# Nanobody swaps against a Photobacterium exonuclease domain-containing protein

Target, the Photobacterium protein (possibly one domain of it): MKPISLENAVILDTETTGLDSNAEIVEISVIEAATGNVLLDTLVTPVQLIPAEAIAIHGITNRQVSGSPIFPKVFKQLLEIVKGRNVLIYNAAYDMRLISQSMKRYGIDVFPFNTQCVMEWYAEFYDEWNDYHDNYKWQSLTNAARQQGIDISDLKAHRALADCEITRRVVMAVNQQLEAQL

Starting nanobody (VHH): QVQLQESGGGLVQPGSSLRLSCAASGFTFSSYGMHWVRQAPGKGPEWVSSIHLFGGRTNYATSVKGRFSISRDNPSKTLYLQMNSLRPEDSAVYYCARRNRSASISSGLAGLYRGQGTQVTVSS

Predicted complex (target, then binder):
């Protein structure tokens, strides 16, 4: 497998109201992959209330989002940031589905992102095999950080910005190992 | 062209040991986690073992754990399977395999590119 290039790349993460087809984005963060510089970090006002189960995970309350931009405004910013870049996402299918759901809710046309799933790339690297399903086990972002010995004590887990930086550190750690073996 | 050439199979008695080898060519061997897959007559393929691209992490099917040992030598582009305490139910064609990155990571054994195989027969 090849290192993921951090040049001309961003890392994206979201927080949401839930996991189903009605879920909405409530936080988007984007960082520059090479530097870790913050390019976007915003709450998003959903149409629906955030259920208590989601609040318990990420800590984002309905009061906190009530003064935030709505998704269409945030999405315009997102498009300018990701234009011409590789978008690295830990579990890209999840976040892209949630972005698409929010786009459909507001009648926004589909825009193809150039994405790469870090979770799938890491699963092949870590090489834990599920012999029942005959495939690589997916690793949670928390497991990937622990397995790579990454110190995340300076970060608040379960928020989009922190998870972007954790993802960046996982990519850097794996890249260093792959490059050392070339 | 990607090639995987298995060797070291044969006819042995129960309780015997065999060491299988796989010579790899046509790709960067050290860039792939490697697998052993076996197929007995009239049965579907069965995953046996895998080894990390750097050789540190190994995985084993429950049926072979503690008896089989996978290893690799990246400079010589060679994969090995040491099979100890062989049983009649281990009789199969053994295949060396690597991931086919054109296939989805969730494709199971269909997502593996495998060699020609080597026959292992364990009988009294």

The site centres on target residues Glu120 to Trp138, a helix and loop rich in acidic and aromatic side chains. Target Met1 and a second helix, carrying Gln177, Leu178 and Gln181, complete it.

All structures and binding effects here are computed, not measured. Numbering is sequential along each chain and follows no antibody scheme. Every swap is in the nanobody, and each mutant is compared with its parent, the best design so far.

## Ser31 to Val

Ser31 in CDR1 makes a backbone-to-backbone hydrogen bond with target Met1. The mutant is predicted to bind more weakly and is dropped. It has no reliable pose, but a branched side chain may disturb that backbone pairing.

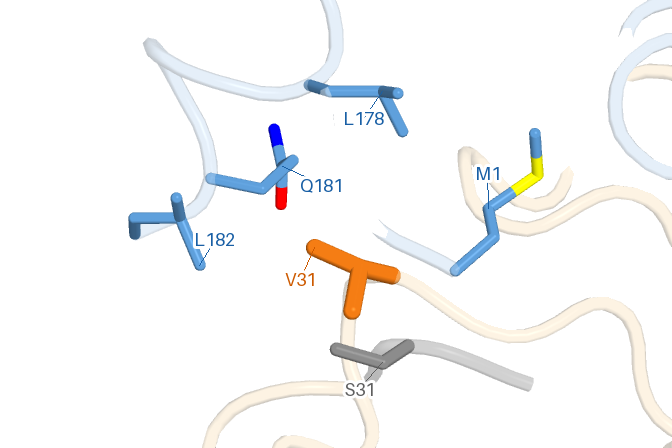
Ser31 to Val near target Met1 and Leu178, with the old side chain gray, the new one orange and target residues blue. Throughout, dashed lines are the polar contacts of just the one model drawn; the text goes by what most predictions agree on, which may be fewer bonds.

## Gly33 to Arg, Arg57 to Leu

Gly33 in CDR1 grazes target Asp127, while Arg57 in CDR2 lies against target Tyr126 and hydrogen-bonds to it. The modelled interaction gets much weaker, and the parent stays. With no dependable pose, crowding at 33 and a lost hydrogen bond at 57 are both possible causes.

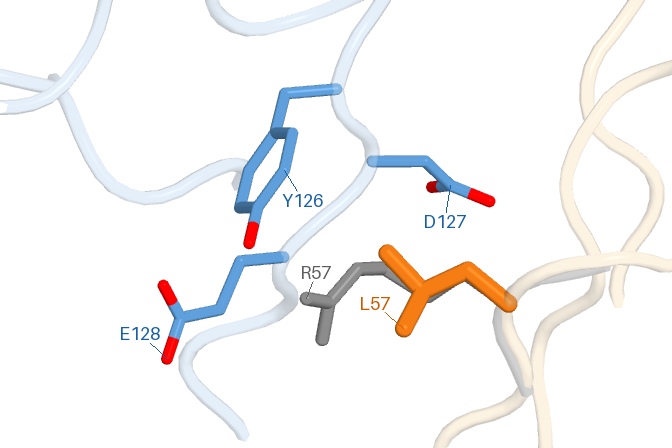
Arg57 to Leu, overlaid on the parent's pose beside target Tyr126 to Glu128.

## Phe54 to His

Phe54 in CDR2 rests against target Phe125, Gln177, Leu178 and Gln181. The swap is predicted to impair binding severely and is discarded. No trustworthy pose emerges; histidine is probably too polar for the patch around target Phe125.

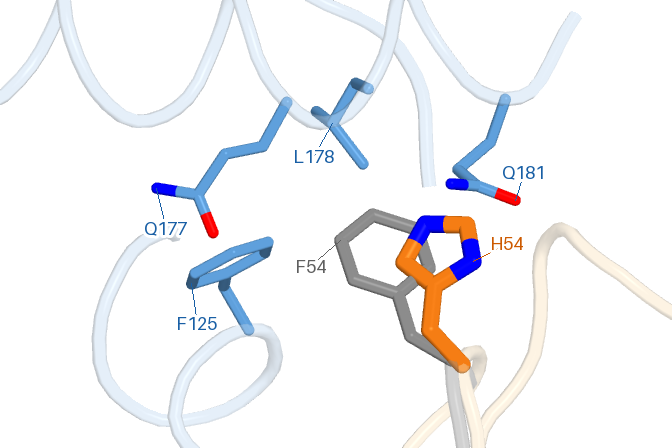
Phe54 to His, overlaid on the parent's pose near target Phe125 and Leu178.

## Ile51 to Leu, Phe54 to His, Gly108 to Asn

Ile51 skims target Asp127, Phe54 covers the target's Phe125 patch, and Gly108 in CDR3 brushes target His133 and Asp134. Predicted binding is far weaker, so none is kept. The pose is uncertain, and His54, harmful alone, could account for the loss.

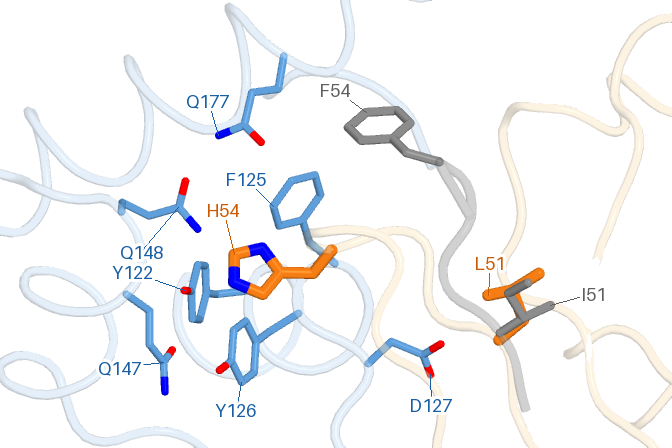
Phe54 to His and Ile51 to Leu, overlaid on the parent's pose near target Phe125 and Asp127.

## Ser31 to Ile, Ile105 to His

Ser31 pairs with the backbone of target Met1, and Ile105 in CDR3 leans on target Glu120, Glu124 and Tyr136. This mutant is predicted to bind much more weakly and is dropped. It cannot be placed reliably; branching at 31 or polarity at 105 may be responsible.

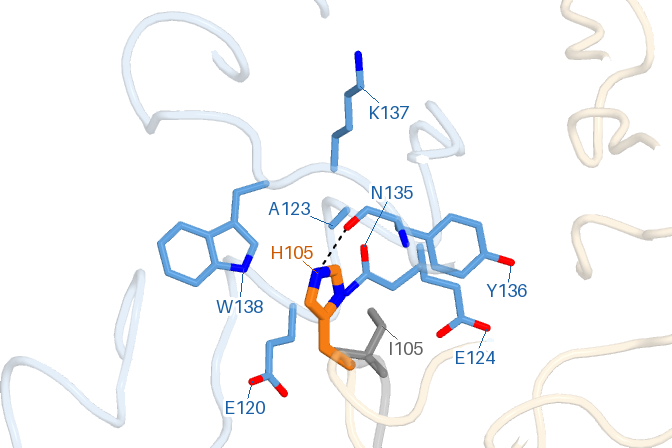
Ile105 to His among target Glu120, Glu124 and Tyr136.

## Ser50 to Arg

Ser50 in CDR2 lightly touches target Asp127 and Trp129. The modelled interaction weakens, and serine stays. There is no clear pose, but arginine may be too bulky here to benefit from the nearby acid.

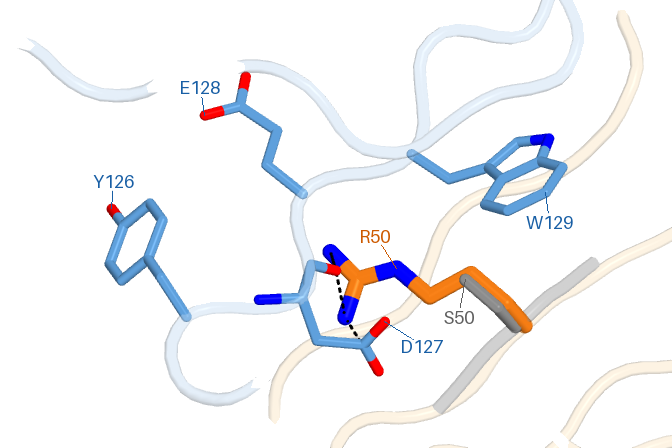
Ser50 to Arg beside target Asp127 and Trp129.

## Ser30 to Asn, Ser106 to Met

Ser30 in CDR1 just reaches target Gln181, and Ser106 in CDR3 grazes target Asn135. The pair is predicted to improve binding, and this mutant becomes the parent.

Asn30 remains peripheral, while Met106 gains a backbone hydrogen bond with target Asn135 and binder Ser31 settles against target Met1. Binder His52 and Arg57 lose hydrogen bonds to target Asp127 and Tyr126 respectively, and binder Asn59 leaves target Trp129. The new bond suggests a role for position 106, though neither swap is tested alone.

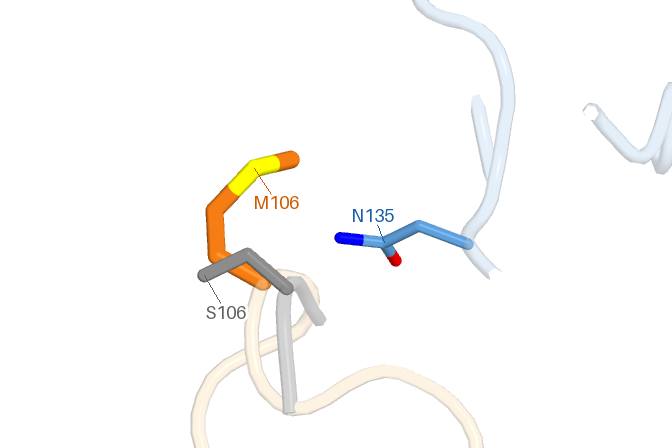
Ser106 to Met beside target Asn135.

## Ser31 to Gln, His52 to Tyr, Ile105 to His

Ser31 holds target Met1, and Ile105 meets target Glu120, Glu124 and Tyr136. His52 in CDR2 touches target Phe125 and Tyr126 and hydrogen-bonds to the former's backbone. Together the swaps are predicted to impair binding greatly, leaving the parent unchanged. No reliable pose shows why, although both mutants carrying His105 fare badly.

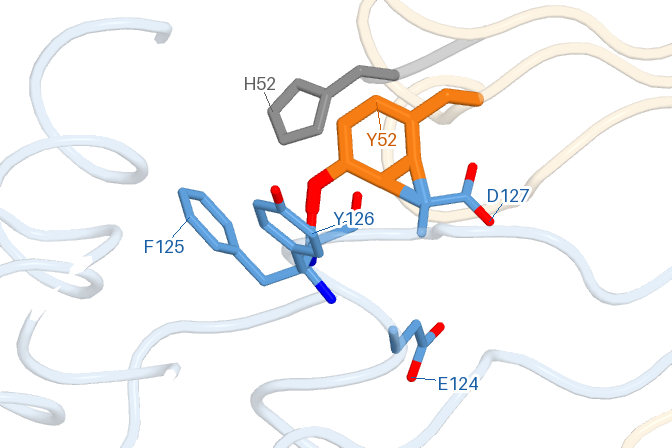
His52 to Tyr near target Phe125 and Tyr126.

## Ser104 to Pro

Ser104 in CDR3 has no lasting contact with the target. The mutant is predicted to bind more tightly and becomes the parent. Proline makes no steady contact either, but binder Ile105 now reaches target Ala123, and binder Met106 lies against target Asn135 and Tyr136. Proline restricts the backbone and may hold the loop in a shape that presents these neighbours well.

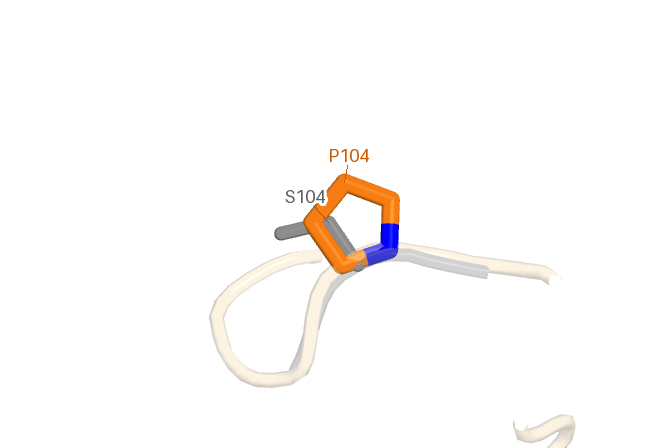
Ser104 to Pro, with no target residue close enough to draw.

## Asn59 to Met

Asn59 in CDR2 hydrogen-bonds to the backbone of target Asp127. The modelled interaction becomes far weaker, so asparagine stays. The pose is unresolved, but methionine's side chain cannot donate that bond, a likely cause.

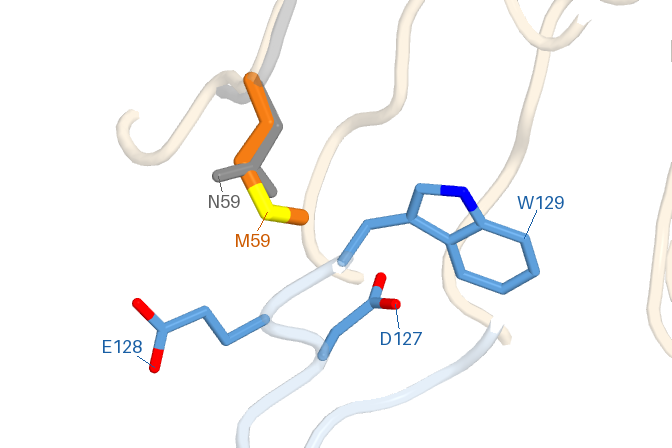
Asn59 to Met, overlaid on the parent's pose beside target Asp127 to Trp129.

## His52 to Asn

His52 sits against target Phe125 and bonds to its backbone. Predicted binding is about the same, and the parent is retained. Asn52 touches target Asp127 instead, apparently an even trade.

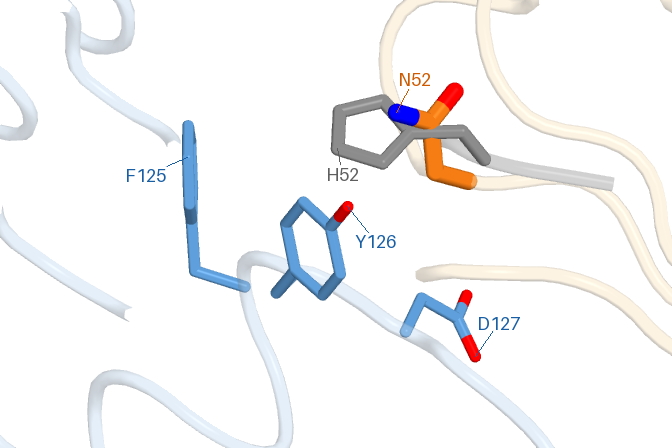
His52 to Asn beside target Phe125 to Asp127.

## His52 to Asn, Ile105 to Leu, Met106 to Ser

His52 contacts target Phe125. Ile105 fits among target Glu120, Ala123, Glu124, Tyr136 and Trp138, and Met106 covers target Asn135, Tyr136 and Trp138. The mutant is predicted to bind more weakly and is set aside.

Asn52 engages target Asp127, Leu105 keeps only target Glu120 and Tyr136, and Ser106 retains just the backbone bond to target Asn135. Binder Phe54 also loses target Leu178. Since Asn52 alone is neutral, the thinner CDR3 packing is the likelier cause.

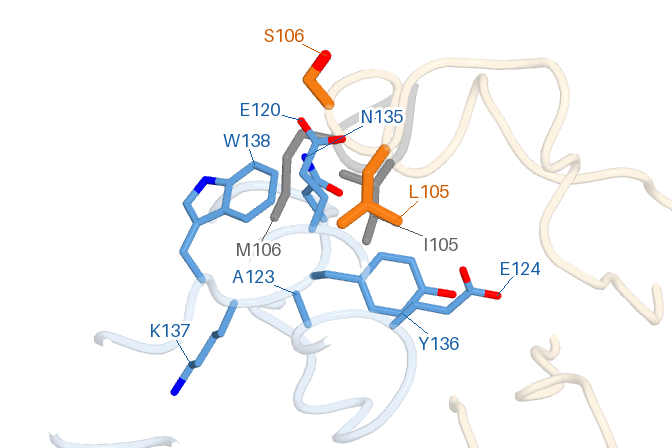
Ile105 to Leu and Met106 to Ser near target Glu120, Tyr136 and Trp138.

## His52 to Asn, Ser107 to Ala

His52 lies on target Phe125, and Ser107 in CDR3 brushes target Asn135. These swaps are predicted to impair binding and are not kept. Asn52 again shifts to target Asp127, and Ala107 still brushes target Asn135. The contacts do not explain the loss; perhaps the serine hydroxyl supports the loop.

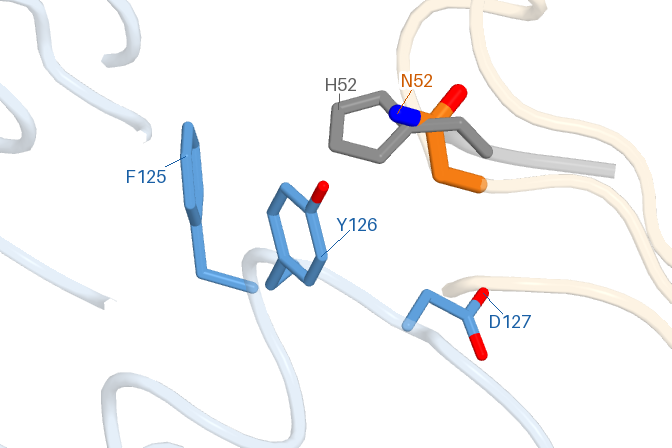
His52 to Asn near target Phe125 and Asp127.

## Leu112 to Val

Leu112 in CDR3 has only a glancing contact with target Trp129. The modelled interaction gets much weaker, and leucine stays. Val112 has no steady contact, and binder Ser31 loses a hydrogen bond to the backbone of target Met1. Such modest changes suggest that leucine may also brace the nanobody's own structure.

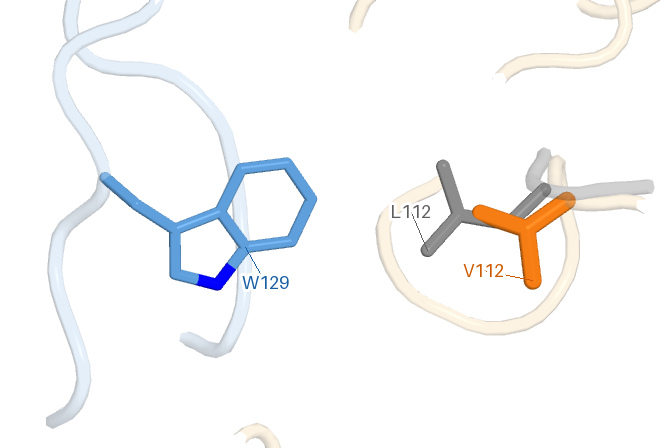
Leu112 to Val near target Trp129.

## Arg99 to Lys, Met106 to Leu

Arg99 in CDR3 forms a salt bridge with target Glu124 and rests on target Tyr136. Met106 spans target Asn135, Tyr136 and Trp138. Far weaker binding is predicted, so the parent stands.

Lys99 still touches target Glu124 but loses the salt bridge and the tyrosine. Leu106 keeps its backbone bond but turns to target Glu120, and binder Ile105 loses target Ala123 and Glu124. Lysine may be a poor substitute for arginine's flat, charged tip, though either swap could be responsible.

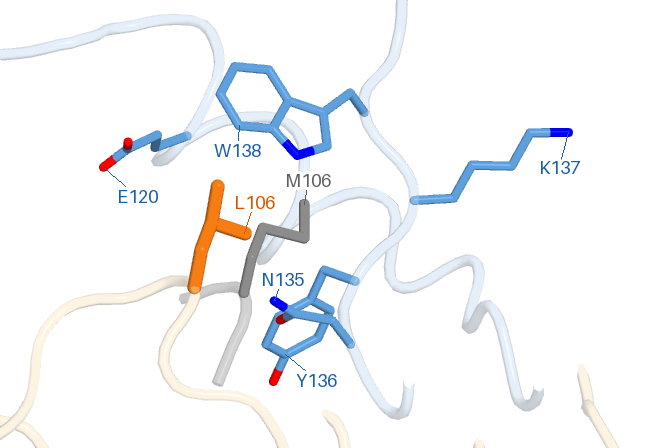
Met106 to Leu near target Glu120 and Asn135 to Trp138.

## His52 to Asn, Phe54 to Leu, Ala103 to Leu

His52 and Phe54 share target Phe125, with Phe54 also reaching target Gln177, Leu178 and Gln181. Ala103 in CDR3 has no regular partner. The modelled interaction gets stronger, and all three swaps pass into the parent.

Asn52 meets target Asp127, Leu54 keeps target Phe125 and Gln181, and Leu103 makes no steady contact. Binder Leu53 moves from target Phe125 to target Met1 and Leu178. Leucine keeps position 54 hydrophobic and may let CDR2 repack, but no single swap can be credited.

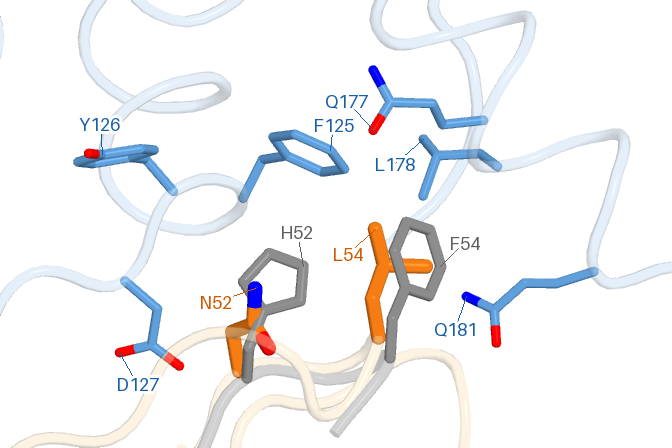
Phe54 to Leu and His52 to Asn near target Phe125, Asp127 and Gln181.

## Ser50 to Ala, Asn59 to Ser, Leu109 to Phe

Ser50 skims target Asp127 and Trp129, while Asn59 bonds to the former's backbone and leans on the latter. Leu109 in CDR3 touches target Asp134. The mutant is predicted to bind more weakly and is dropped.

Phe109 adds contact with target Trp129, and binder His35 gains a bond to target Asp127, which Ala50 and Ser59 only graze. Binder Arg57 and Thr62 lose hydrogen bonds to target Tyr126 and Asp131 respectively. The lost bonds, including that of Asn59, probably outweigh the gains.

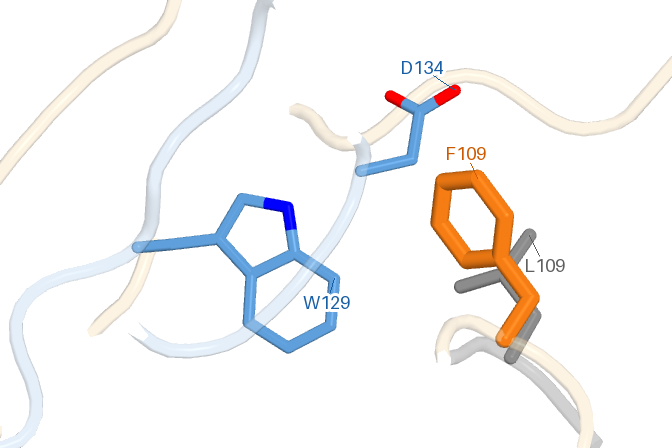
Leu109 to Phe near target Trp129 and Asp134.

## Leu54 to Val

Leu54 rests on target Phe125 and Gln181. The swap is predicted to impair binding sharply and is discarded. Val54 keeps only target Gln181, and a new salt bridge between binder Arg57 and target Glu128 does not compensate. Valine is hydrophobic but seems too short to reach target Phe125.

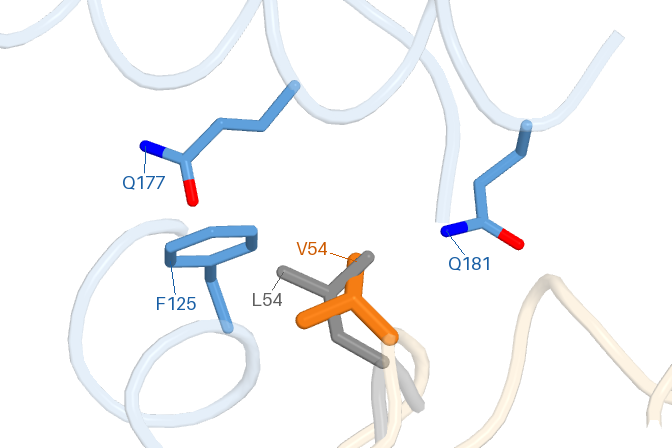
Leu54 to Val near target Phe125, Gln177 and Gln181.

## The final design and what the target favors

Best design overall: QVQLQESGGGLVQPGSSLRLSCAASGFTFNSYGMHWVRQAPGKGPEWVSSINLLGGRTNYATSVKGRFSISRDNPSKTLYLQMNSLRPEDSAVYYCARRNRSLPIMSGLAGLYRGQGTQVTVSS

It carries Ser30 to Asn, His52 to Asn, Phe54 to Leu, Ala103 to Leu, Ser104 to Pro and Ser106 to Met, and is predicted to bind far more tightly than the start.

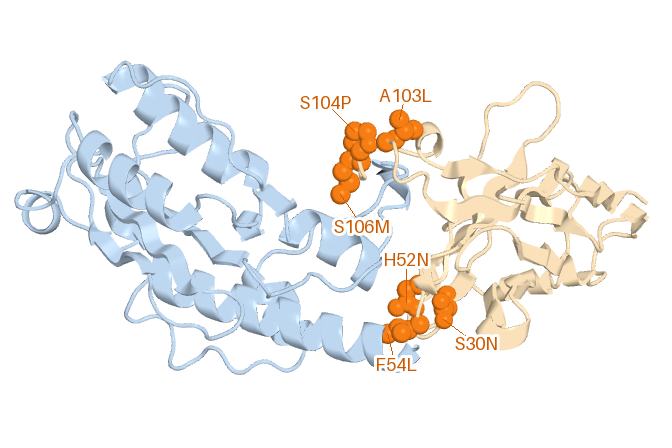
The final complex, with the target pale blue, the nanobody pale orange and changed side chains as orange spheres.

In CDR2, the predictions favor a hydrophobic side chain at 54 long enough to reach target Phe125, such as leucine or phenylalanine. They also favor hydrogen-bonding Asn59 and probably Arg57, facing target Asp127 and Tyr126. Position 52 accepts histidine or asparagine.

In CDR3, they favor Ile105 and Met106 against target Tyr136 and Trp138, preceded by Pro104, with Arg99 paired to target Glu124. Leu112 matters despite its slight contact, and in CDR1 serine fares best at 31, beside target Met1. Binder His35 and Trp47 against target Trp129, and Arg101 against target Glu124, also carry the interface but are untested.

The swaps to avoid, on these predictions, are histidine or valine at 54, methionine at 59, arginine at 50 and valine at 31 or 112. Histidine at 105 and lysine at 99 are suspect too, though they appear only alongside other swaps.